# Tuning a minibinder against an archaeal condensin subunit domain

The starting design is a helical minibinder of 65 residues. Its target is a condensin complex subunit 1 C-terminal domain-containing protein from unclassified Theionarchaea, possibly a single domain of it.

Target: MNTLLRELSGGNLRSDGKADEVAERVMKTPQLLPKLIEGLAEPDEVIRGRTALALEKISQSNPELLEGCIPQFIERALTDDVPTVKWHLAIILGNVPLKRETDAVVSTLFHLLKDESVFVKSWSIVSLTILGREYKRKRKDIREEITLLKHDGSITVRKKVRKALTILQNENEPLPTGWSKAEGSKA

Starting design: DELMEIVFDFLYEGSISEQEFMRRLREANPGFSPATIKAIFEATEQLTDGEITMEEFVAKSMAAL

The predicted pose of the binder on its target:
């Protein structure tokens, strides 16, 4: 375990630990990014969760730094069973500029729509909505997949679905302020 | 305290469904008013909309008690 990841260890996932400080350090010194990415593979779920949180903070401020890491985000989002890890990755996948990975990212988020966690489902809907606005060729498939949760057992998920479908059906409908974090940082 | 554990089990661990979350909230605090329950769900919606941080969610939930 490298020195950077030691700052993310200890306690439980009810605490962010030093995720903010680690994210700031990596943004100042991007050469540290590969060492942070190693945290996604750590056996300790506290380190994995705080790693995903630090990466999410980077995706909010400097999403372009993460463009080379999308395959690792996809792999972890599809294989991790910790909801905190999965929903941070869901947010990241909606924030990072995509090129060749667009189909794989959309498919990954479709997988996450089937998660048991309300928060994994909710953030996956948010990110899919962002991608459906940005990547018109995926919009129809995204709209159809989100519609499958129209009658989800969770009130939170059903409200998120209604909001997302309104946004995807009307190009002039604004994204909620908290959904489009990367857009704010690039203004 | 017991409410805080129920909230964290729902949010961070994802170990309980929204229905189970509501059931446990009612069991732990049967005297909670409908207004208190509504405030907690409004804070949950704000959290999942990115309008508030986790720290703000905890503060709002505690204040609703």
């Amino acid at each position: 375990m490298n020195t950077l990841l030691r700052e993310l260890s200890g306690g439980n996932l009810r605490s962010d630990g030093k995720a903010d400080e680690v994210a700031e350090r990596v943004m100042k010194t991007p050469q540290l990014l590969p060492k942070l990415i190693e945290g996604l593979a750590e056996p300790d779920e506290v380190i994995r969760g705080r790693t995903a949180l630090a990466l999410e903070k980077i995706s909010q401020s400097n999403p372009e730094l993460l463009e080379g890491c999308i395959p690792q985000f996809i792999e972890r989002a599809l294989t991790d069973d910790v909801p905190t890890v999965k929903w941070h990755l869901a947010i990241i996948l909606g924030n990072v500029p995509l090129k060749r990975e667009t189909d794989a990212v959309v498919s990954t988020l479709f997988h996450l729509l089937k998660d048991e966690s309300v928060f994994v489902k909710s953030w996956s809907i948010v990110s899919l909505t962002i991608l459906g606005r940005e990547y018109k060729r995926k919009r129809k498939d995204i709209r159809e997949e989100i519609t499958l949760l129209k009658h989800d057992g969770s009130i939170t998920v059903r409200k998120k679905v209604r909001k997302a479908l309104t946004i995807l059906q009307n190009e002039n409908e604004p994204l909620p302020t908290g959904w489009s974090k990367a857009e704010g940082s690039k203004a | 305290d017991e409410l805080m554990e129920i909230v964290f089990d729902f949010l961070y661990e994802g170990s309980i469904s929204e229905q189970e979350f509501m059931r446990r909230l009612r069991e732990a605090n049967p005297g909670f008013s409908p207004a208190t329950i509504k405030a907690i769900f409004e804070a949950t919606e704000q959290l999942t909309d990115g309008e508030i941080t986790m720290e703000e969610f905890v503060a709002k939930s505690m204040a609703a008690l």

All structures and effects here are computed, and none has been confirmed by experiment.

The binder's first helix lays Phe8, Phe10 and Leu11 against target Arg14, Val118 and Phe119, respectively. Its second helix contributes Glu18, hydrogen-bonded to the backbone of target Ile155. On its third, Thr44, Leu47 and Thr48 gather around target Phe119, while Glu45 and Asp49 pair with target lysines. Mutations always refer to the binder, and each mutant is built from and compared with the current lead, initially the starting design.

## 1. G14L and T48Y

Are G14L and T48Y together favourable or unfavourable for binding?

Strongly unfavourable, by prediction. Binder Gly14 sits in a loop without steady target contact, while Thr48 touches target Phe119 and Ser122 and hydrogen-bonds to Lys160. The mutant has no reliable pose, so lost loop flexibility and tyrosine's bulk are only possible explanations.

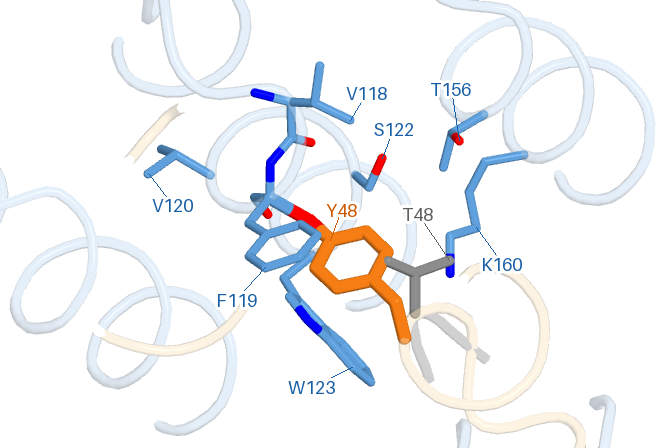
T48Y near target Phe119, Ser122 and Lys160, with the old side chain gray, the new one orange and target residues blue. The close-ups each come from a single predicted structure, whose polar contacts are dashed; the description keeps to bonds found in a majority of the models.

## 2. F41L

Would you rate F41L as positive, negative or null for affinity?

Positive, with a large predicted gain. On the binder's third helix, Phe41 makes no steady target contact, whereas Leu41 grazes target Ile155 and Thr156. So light a touch hardly explains the gain; perhaps the smaller side chain lets the helix settle better. This mutant becomes the current lead.

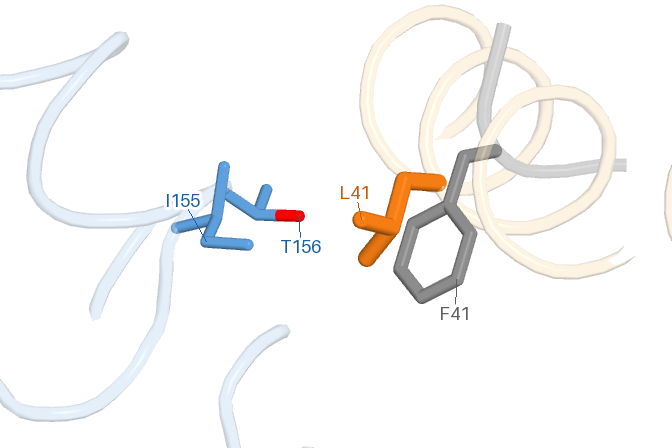
F41L beside target Ile155 and Thr156.

## 3. T48A and D49I

Could T48A with D49I weaken the interaction?

Yes, the prediction is much weaker, with no dependable pose. Binder Asp49 forms salt bridges with target Lys160 and Lys163 and a hydrogen bond with Trp179, none of which an isoleucine side chain can supply. Ala48 also lacks threonine's hydroxyl, so either mutation could be responsible.

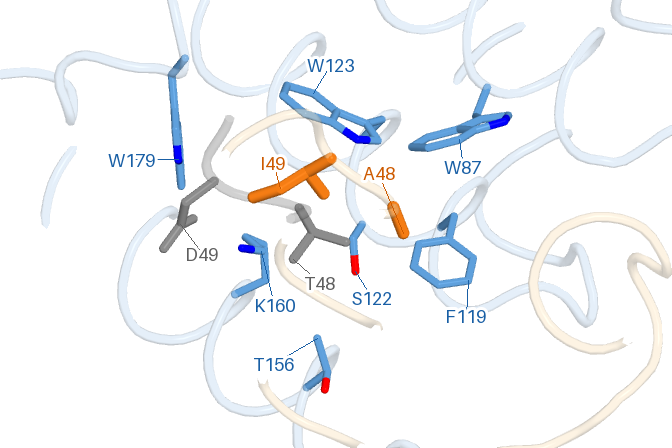
T48A and D49I laid onto the earlier pose, near target Phe119, Lys160 and Trp179.

## 4. T48L

What is your best estimate: does T48L strengthen, weaken or preserve binding?

It weakens binding greatly, by this estimate. Leucine offers more hydrocarbon but lacks the hydroxyl that binder Thr48 presents to target Lys160. That trade may be costly in this particular design, though without a credible pose the cause stays uncertain.

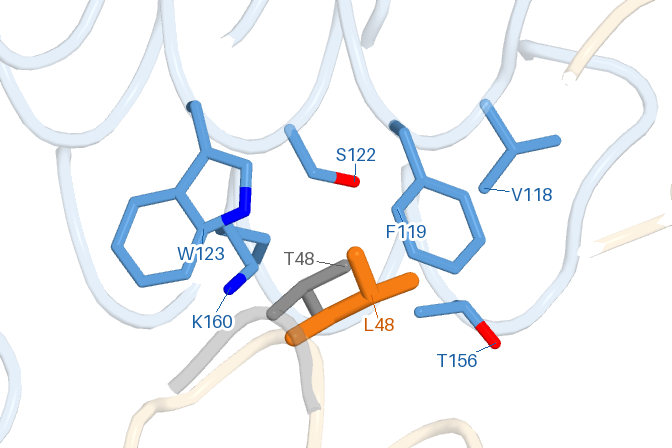
T48L among target Phe119, Ser122, Trp123 and Lys160.

## 5. Y12W and D49T

Do Y12W and D49T make this a better binder?

No, a worse one is predicted. Binder Trp12 keeps tyrosine's contacts with target Leu13, Arg14 and Thr84 and adds a hydrogen bond to the Leu13 backbone. Thr49 rests on target Trp123, giving up aspartate's bonds to Lys160, Lys163 and Trp179.

The pose shifts, bringing binder Glu18 and Met22 against target Ile155 but separating binder Asp9 from target Arg14. The lost charge pairs plausibly outweigh the gains, although neither mutation is isolated.

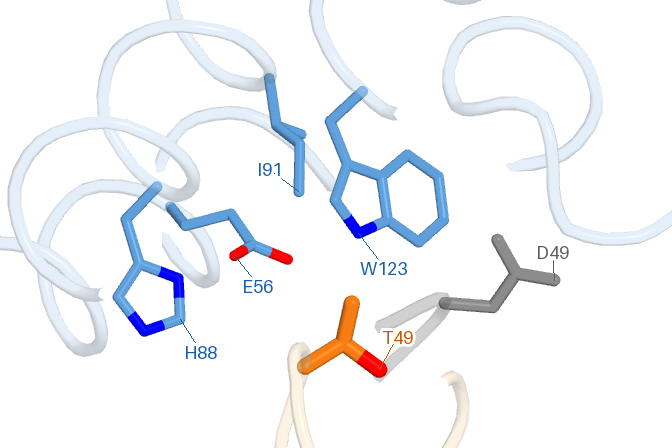
D49T near target His88, Ile91 and Trp123, with the old binder laid onto the new pose.

## 6. F8A and M54R

Do F8A and M54R weaken the interaction?

No, it is predicted to tighten. Binder Ala8 still touches target Arg14, suggesting that the ring is dispensable. On the fourth helix, Arg54 exchanges methionine's contact with target Trp87 for a salt bridge with Asp16, while binder Glu45 loses its bridge to target Lys163. The new charge pair may help, but the credit is shared. Both mutations enter the current lead.

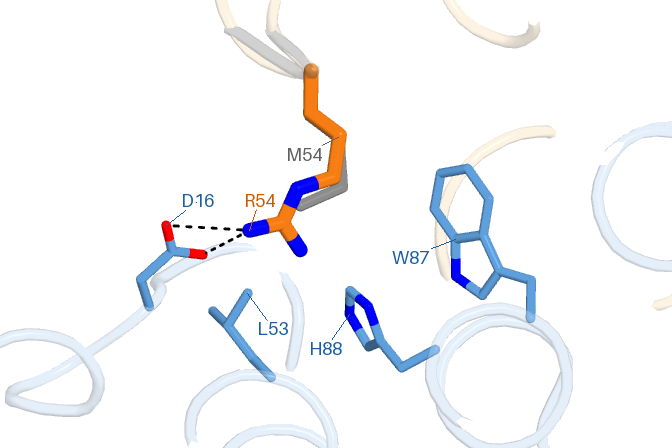
M54R near target Asp16, Trp87 and His88.

## 7. D49I and R54L

Is combining D49I with R54L favourable or unfavourable for binding?

Very unfavourable in the prediction, which yields no trustworthy pose. Hydrocarbon replaces the binder's charged partners for target Lys160 and Lys163 at one site and Asp16 at another. Either loss could destabilise the complex.

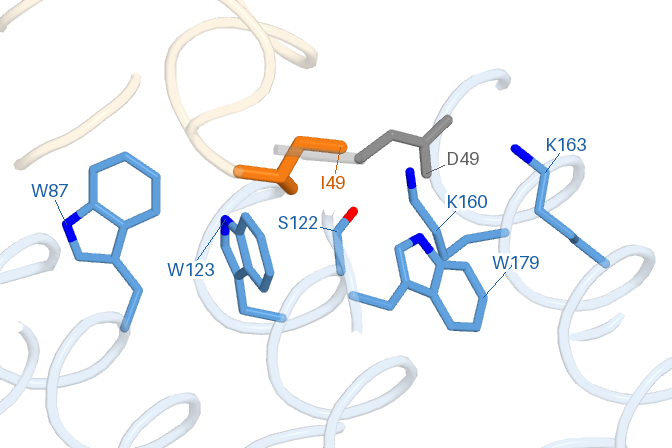
D49I laid onto the earlier pose, near target Lys160, Lys163 and Trp179.

## 8. L11K and T48N

Are L11K and T48N jointly positive, negative or null for affinity?

Sharply negative, the prediction suggests, and the binder finds no clear placement. Its Leu11 only brushes target Trp87 and Phe119, and its Thr48 also lies against Phe119. A charge and a polar amide may both suit this aromatic surface poorly.

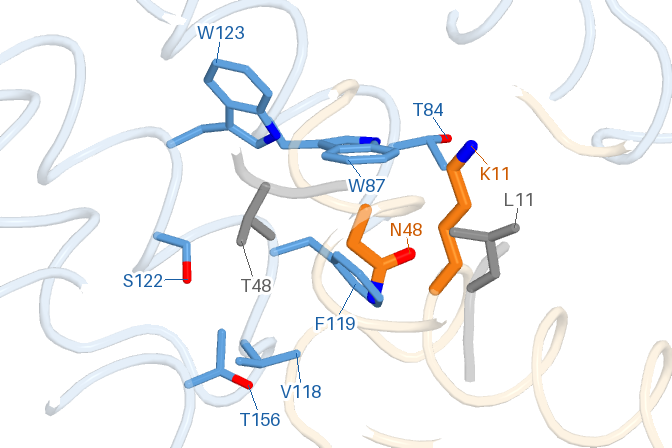
L11K and T48N laid onto the earlier pose, near target Trp87, Phe119 and Trp123.

## 9. I37V

Could I37V weaken the interaction?

Unlikely; predicted binding stays similar. Neither isoleucine nor valine at this spot on the binder's third helix steadily touches the target, so trimming one carbon appears harmless. The current lead keeps Ile37.

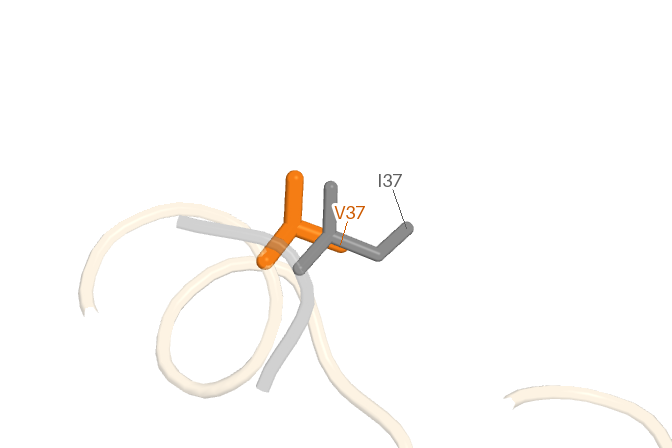
I37V, with no target residue close enough to be drawn.

## 10. Y12Q

Would you expect Y12Q to strengthen, weaken or preserve binding?

It is expected to weaken binding substantially. Binder Tyr12 lies against target Leu13 and Arg14, but Gln12 retains only Leu13. Binder Glu5 also loses its salt bridge to Arg14, and a new hydrogen bond from binder Arg54 to the target's Leu13 backbone evidently does not compensate. A broad ring probably supports the arginine better.

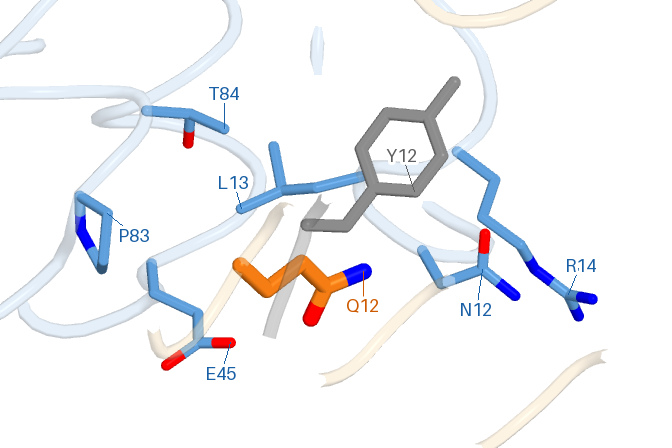
Y12Q near target Leu13, Arg14 and Thr84.

## 11. E13R and L47I

Do E13R and L47I improve the binder?

No, it is predicted to be much worse. Binder Glu13 lightly touches target Arg14 and Pro83; Arg13 keeps only Pro83 and may be repelled by Arg14, which also loses contact with binder Ala8. Ile47 still meets target Phe119, but its different branching cannot be ruled out as a cause.

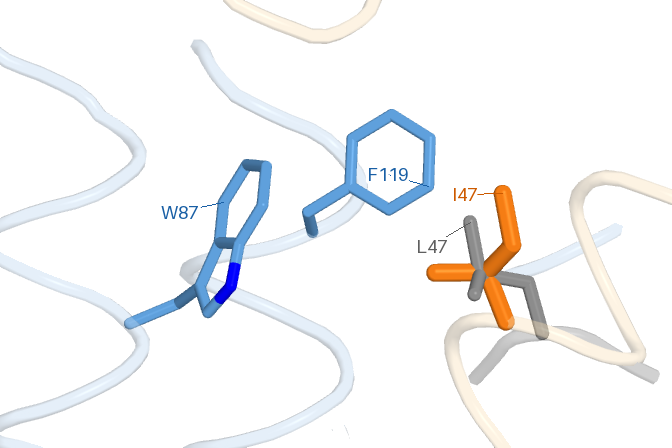
L47I near target Trp87 and Phe119.

## 12. L11E and L41F

Do L11E and L41F weaken the interaction?

Yes, severely in the prediction, leaving no convincing pose. Binder Glu11 would put a charge beside target Trp87 and Phe119. Meanwhile, L41F removes the leucine resting on target Ile155 and reverses an earlier gain, so the glutamate's own cost is unknown.

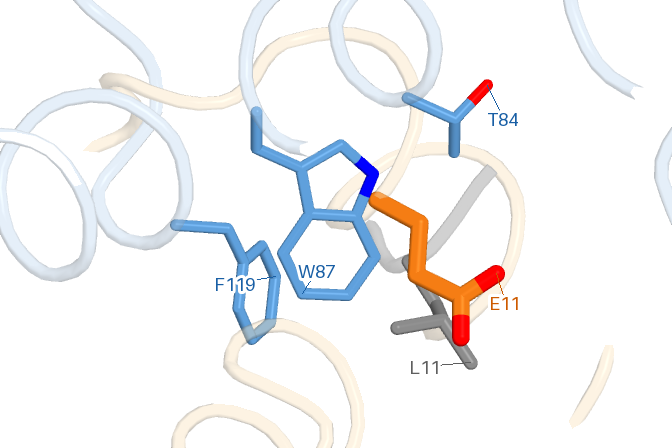
L11E laid onto the earlier pose, near target Thr84, Trp87 and Phe119.

## 13. E13S and D49E

Is E13S with D49E favourable or unfavourable for binding?

Highly unfavourable, as modelled. Binder Ser13 loses glutamate's light contact with target Arg14. Glu49 keeps the bridge to target Lys160 but misses Lys163 and Trp179. Charge alone seems insufficient, with aspartate's shorter reach fitting better, though E13S may share the blame.

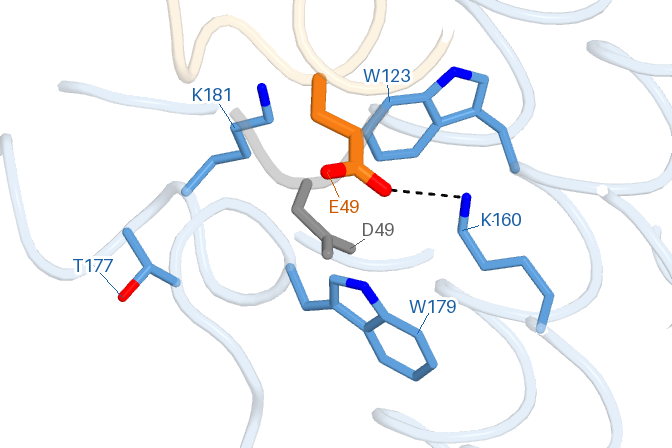
D49E near target Lys160 and Trp179, with the old binder laid onto the new pose.

## 14. T48L and S61V

How would you rate T48L with S61V for affinity: positive, negative or null?

Positive, by prediction. Binder Leu48 gives up threonine's side-chain hydrogen bond to target Lys160 but keeps the backbone one, and extends its packing from Phe119 and Ser122 to Val118, Trp123 and Thr156. Binder Tyr12 gains a backbone hydrogen bond to target Thr84, and binder Glu45 regains target Lys163. Position 61, on the fourth helix, has no steady target contact before or after.

Since T48L alone fares badly in mutant 4, leucine's fit apparently depends on S61V, the intervening F8A and M54R, or a combination. Both new mutations join the current lead.

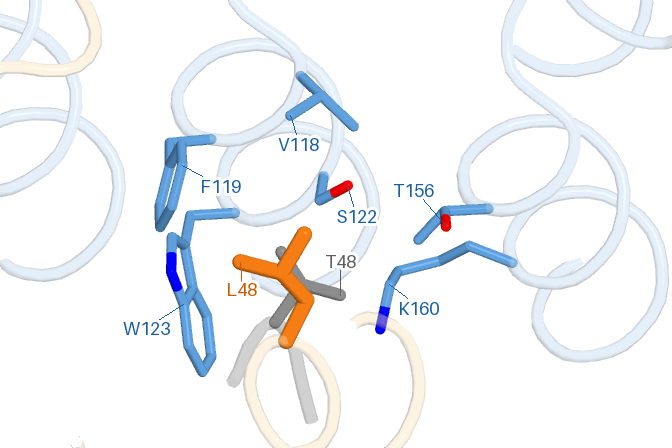
T48L among target Val118, Phe119, Ser122, Trp123 and Thr156.

## 15. T44Q and R54Y

Could T44Q with R54Y weaken the interaction?

Yes, a large loss is predicted. Binder Gln44 hydrogen-bonds to target Thr156 where threonine packs, and Tyr54 trades the bridge to target Asp16 for a hydrogen bond to Trp87. Binder Glu18 loses its bonds to target Ile155 and Thr156, and binder Glu45 its bridge to target Lys163. These losses probably outweigh some added packing by the first helix.

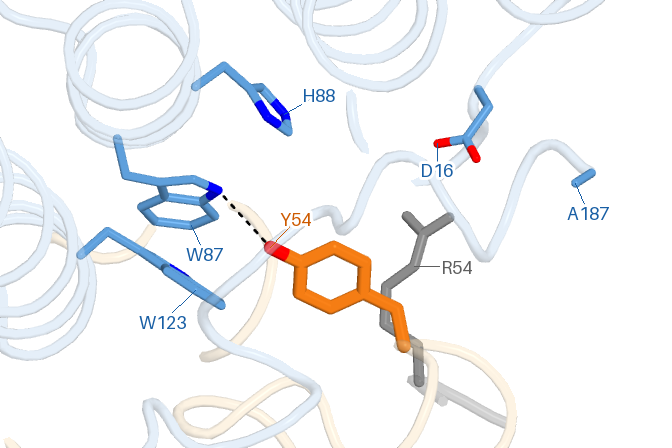
R54Y near target Asp16, Trp87 and His88.

## 16. F10Y and Q46E

By your best estimate, do F10Y and Q46E strengthen, weaken or preserve binding?

They weaken it considerably, by this estimate. Binder Phe10 covers target Val118 and Phe119, whereas Tyr10 keeps only Phe119. Binder Leu48 also slips off target Val118 and Thr156. Position 46 has no steady target contact either way, which points tentatively to the tyrosine.

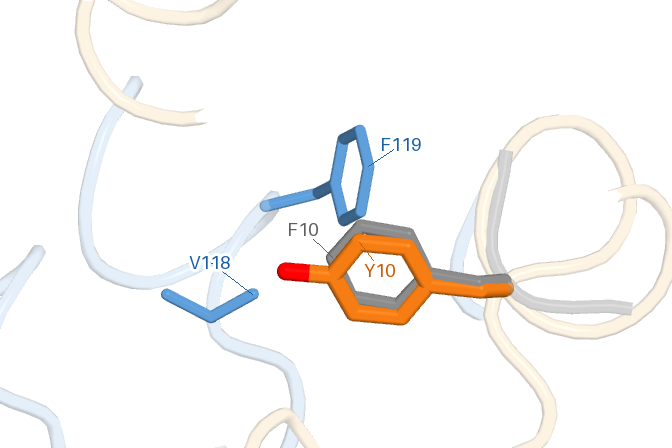
F10Y beside target Val118 and Phe119.

## 17. E18Q

Does E18Q make this a better binder?

No, a far worse one is predicted. Binder Gln18 still hydrogen-bonds to target Ser154 and Thr156, but loses glutamate's packing on Ser154 and its bond to the Ile155 backbone. Binder Thr44 also leaves target Thr156. A carboxylate accepts hydrogen bonds through both oxygens, which likely suits this cluster of donors better than an amide.

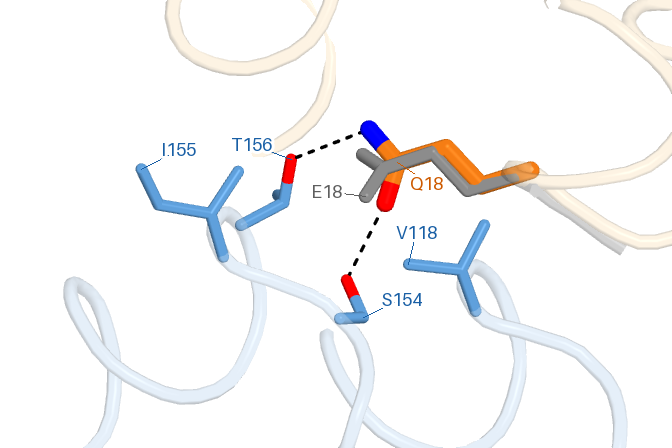
E18Q near target Ser154, Ile155 and Thr156.

## 18. F10Y

Does F10Y alone weaken the interaction?

Yes, the predicted weakening is large. Binder Tyr10 and Leu48 again lose target Val118. Binder Gly14 gains a backbone hydrogen bond to target Ser117, but binder Tyr12 and Glu13 lose their bonds to target Thr84 and Arg14, respectively. The added hydroxyl is enough to do harm without Q46E, probably by disturbing a close hydrophobic fit.

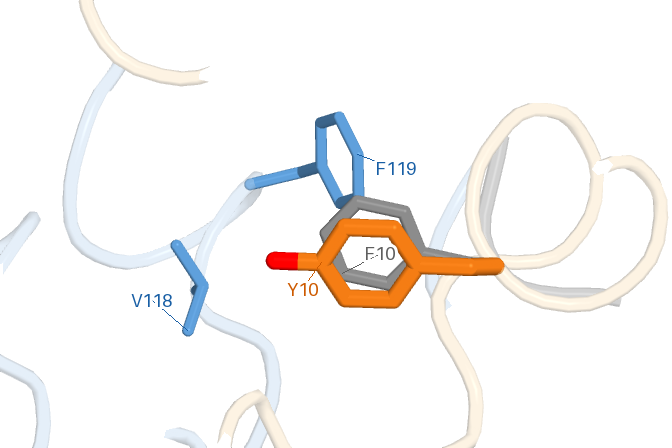
F10Y next to target Val118 and Phe119.

## What the target wants

The best design is mutant 14, carrying F8A, F41L, T48L, M54R and S61V. It has a confidently modelled interface and is predicted to bind far better than the start.

Final design: DELMEIVADFLYEGSISEQEFMRRLREANPGFSPATIKAILEATEQLLDGEITREEFVAKVMAAL

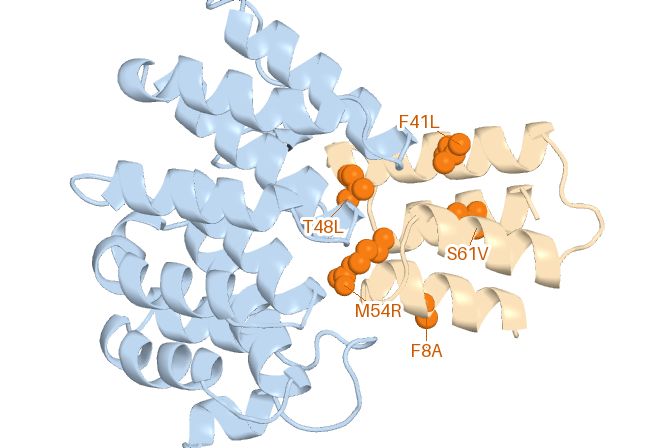
The final complex, with the target pale blue, the binder pale orange and side chains that differ from the start as orange spheres.

The predictions favor a hydrophobic centre, with binder Phe10, Leu47 and Leu48 around target Phe119, and leucine rather than phenylalanine at binder position 41. Leu48 is favored only alongside Ala8, Arg54 and Val61 among the combinations tried.

Around that centre, they favor matched polar partners. Binder Asp49 and Glu45 face target Lys159, Lys160 and Lys163 between them, binder Glu18 meets target Ser154 through Thr156, and binder Arg54 pairs with target Asp16. Target Arg14 is served by the binder's Tyr12 ring and acidic Glu5, Asp9 and Glu13.

They disfavor tyrosine at binder position 10 and glutamine at 12 or 18. On weaker evidence from paired mutations, they also argue against placing a charge at 11 or replacing Glu13, Asp49 or Arg54.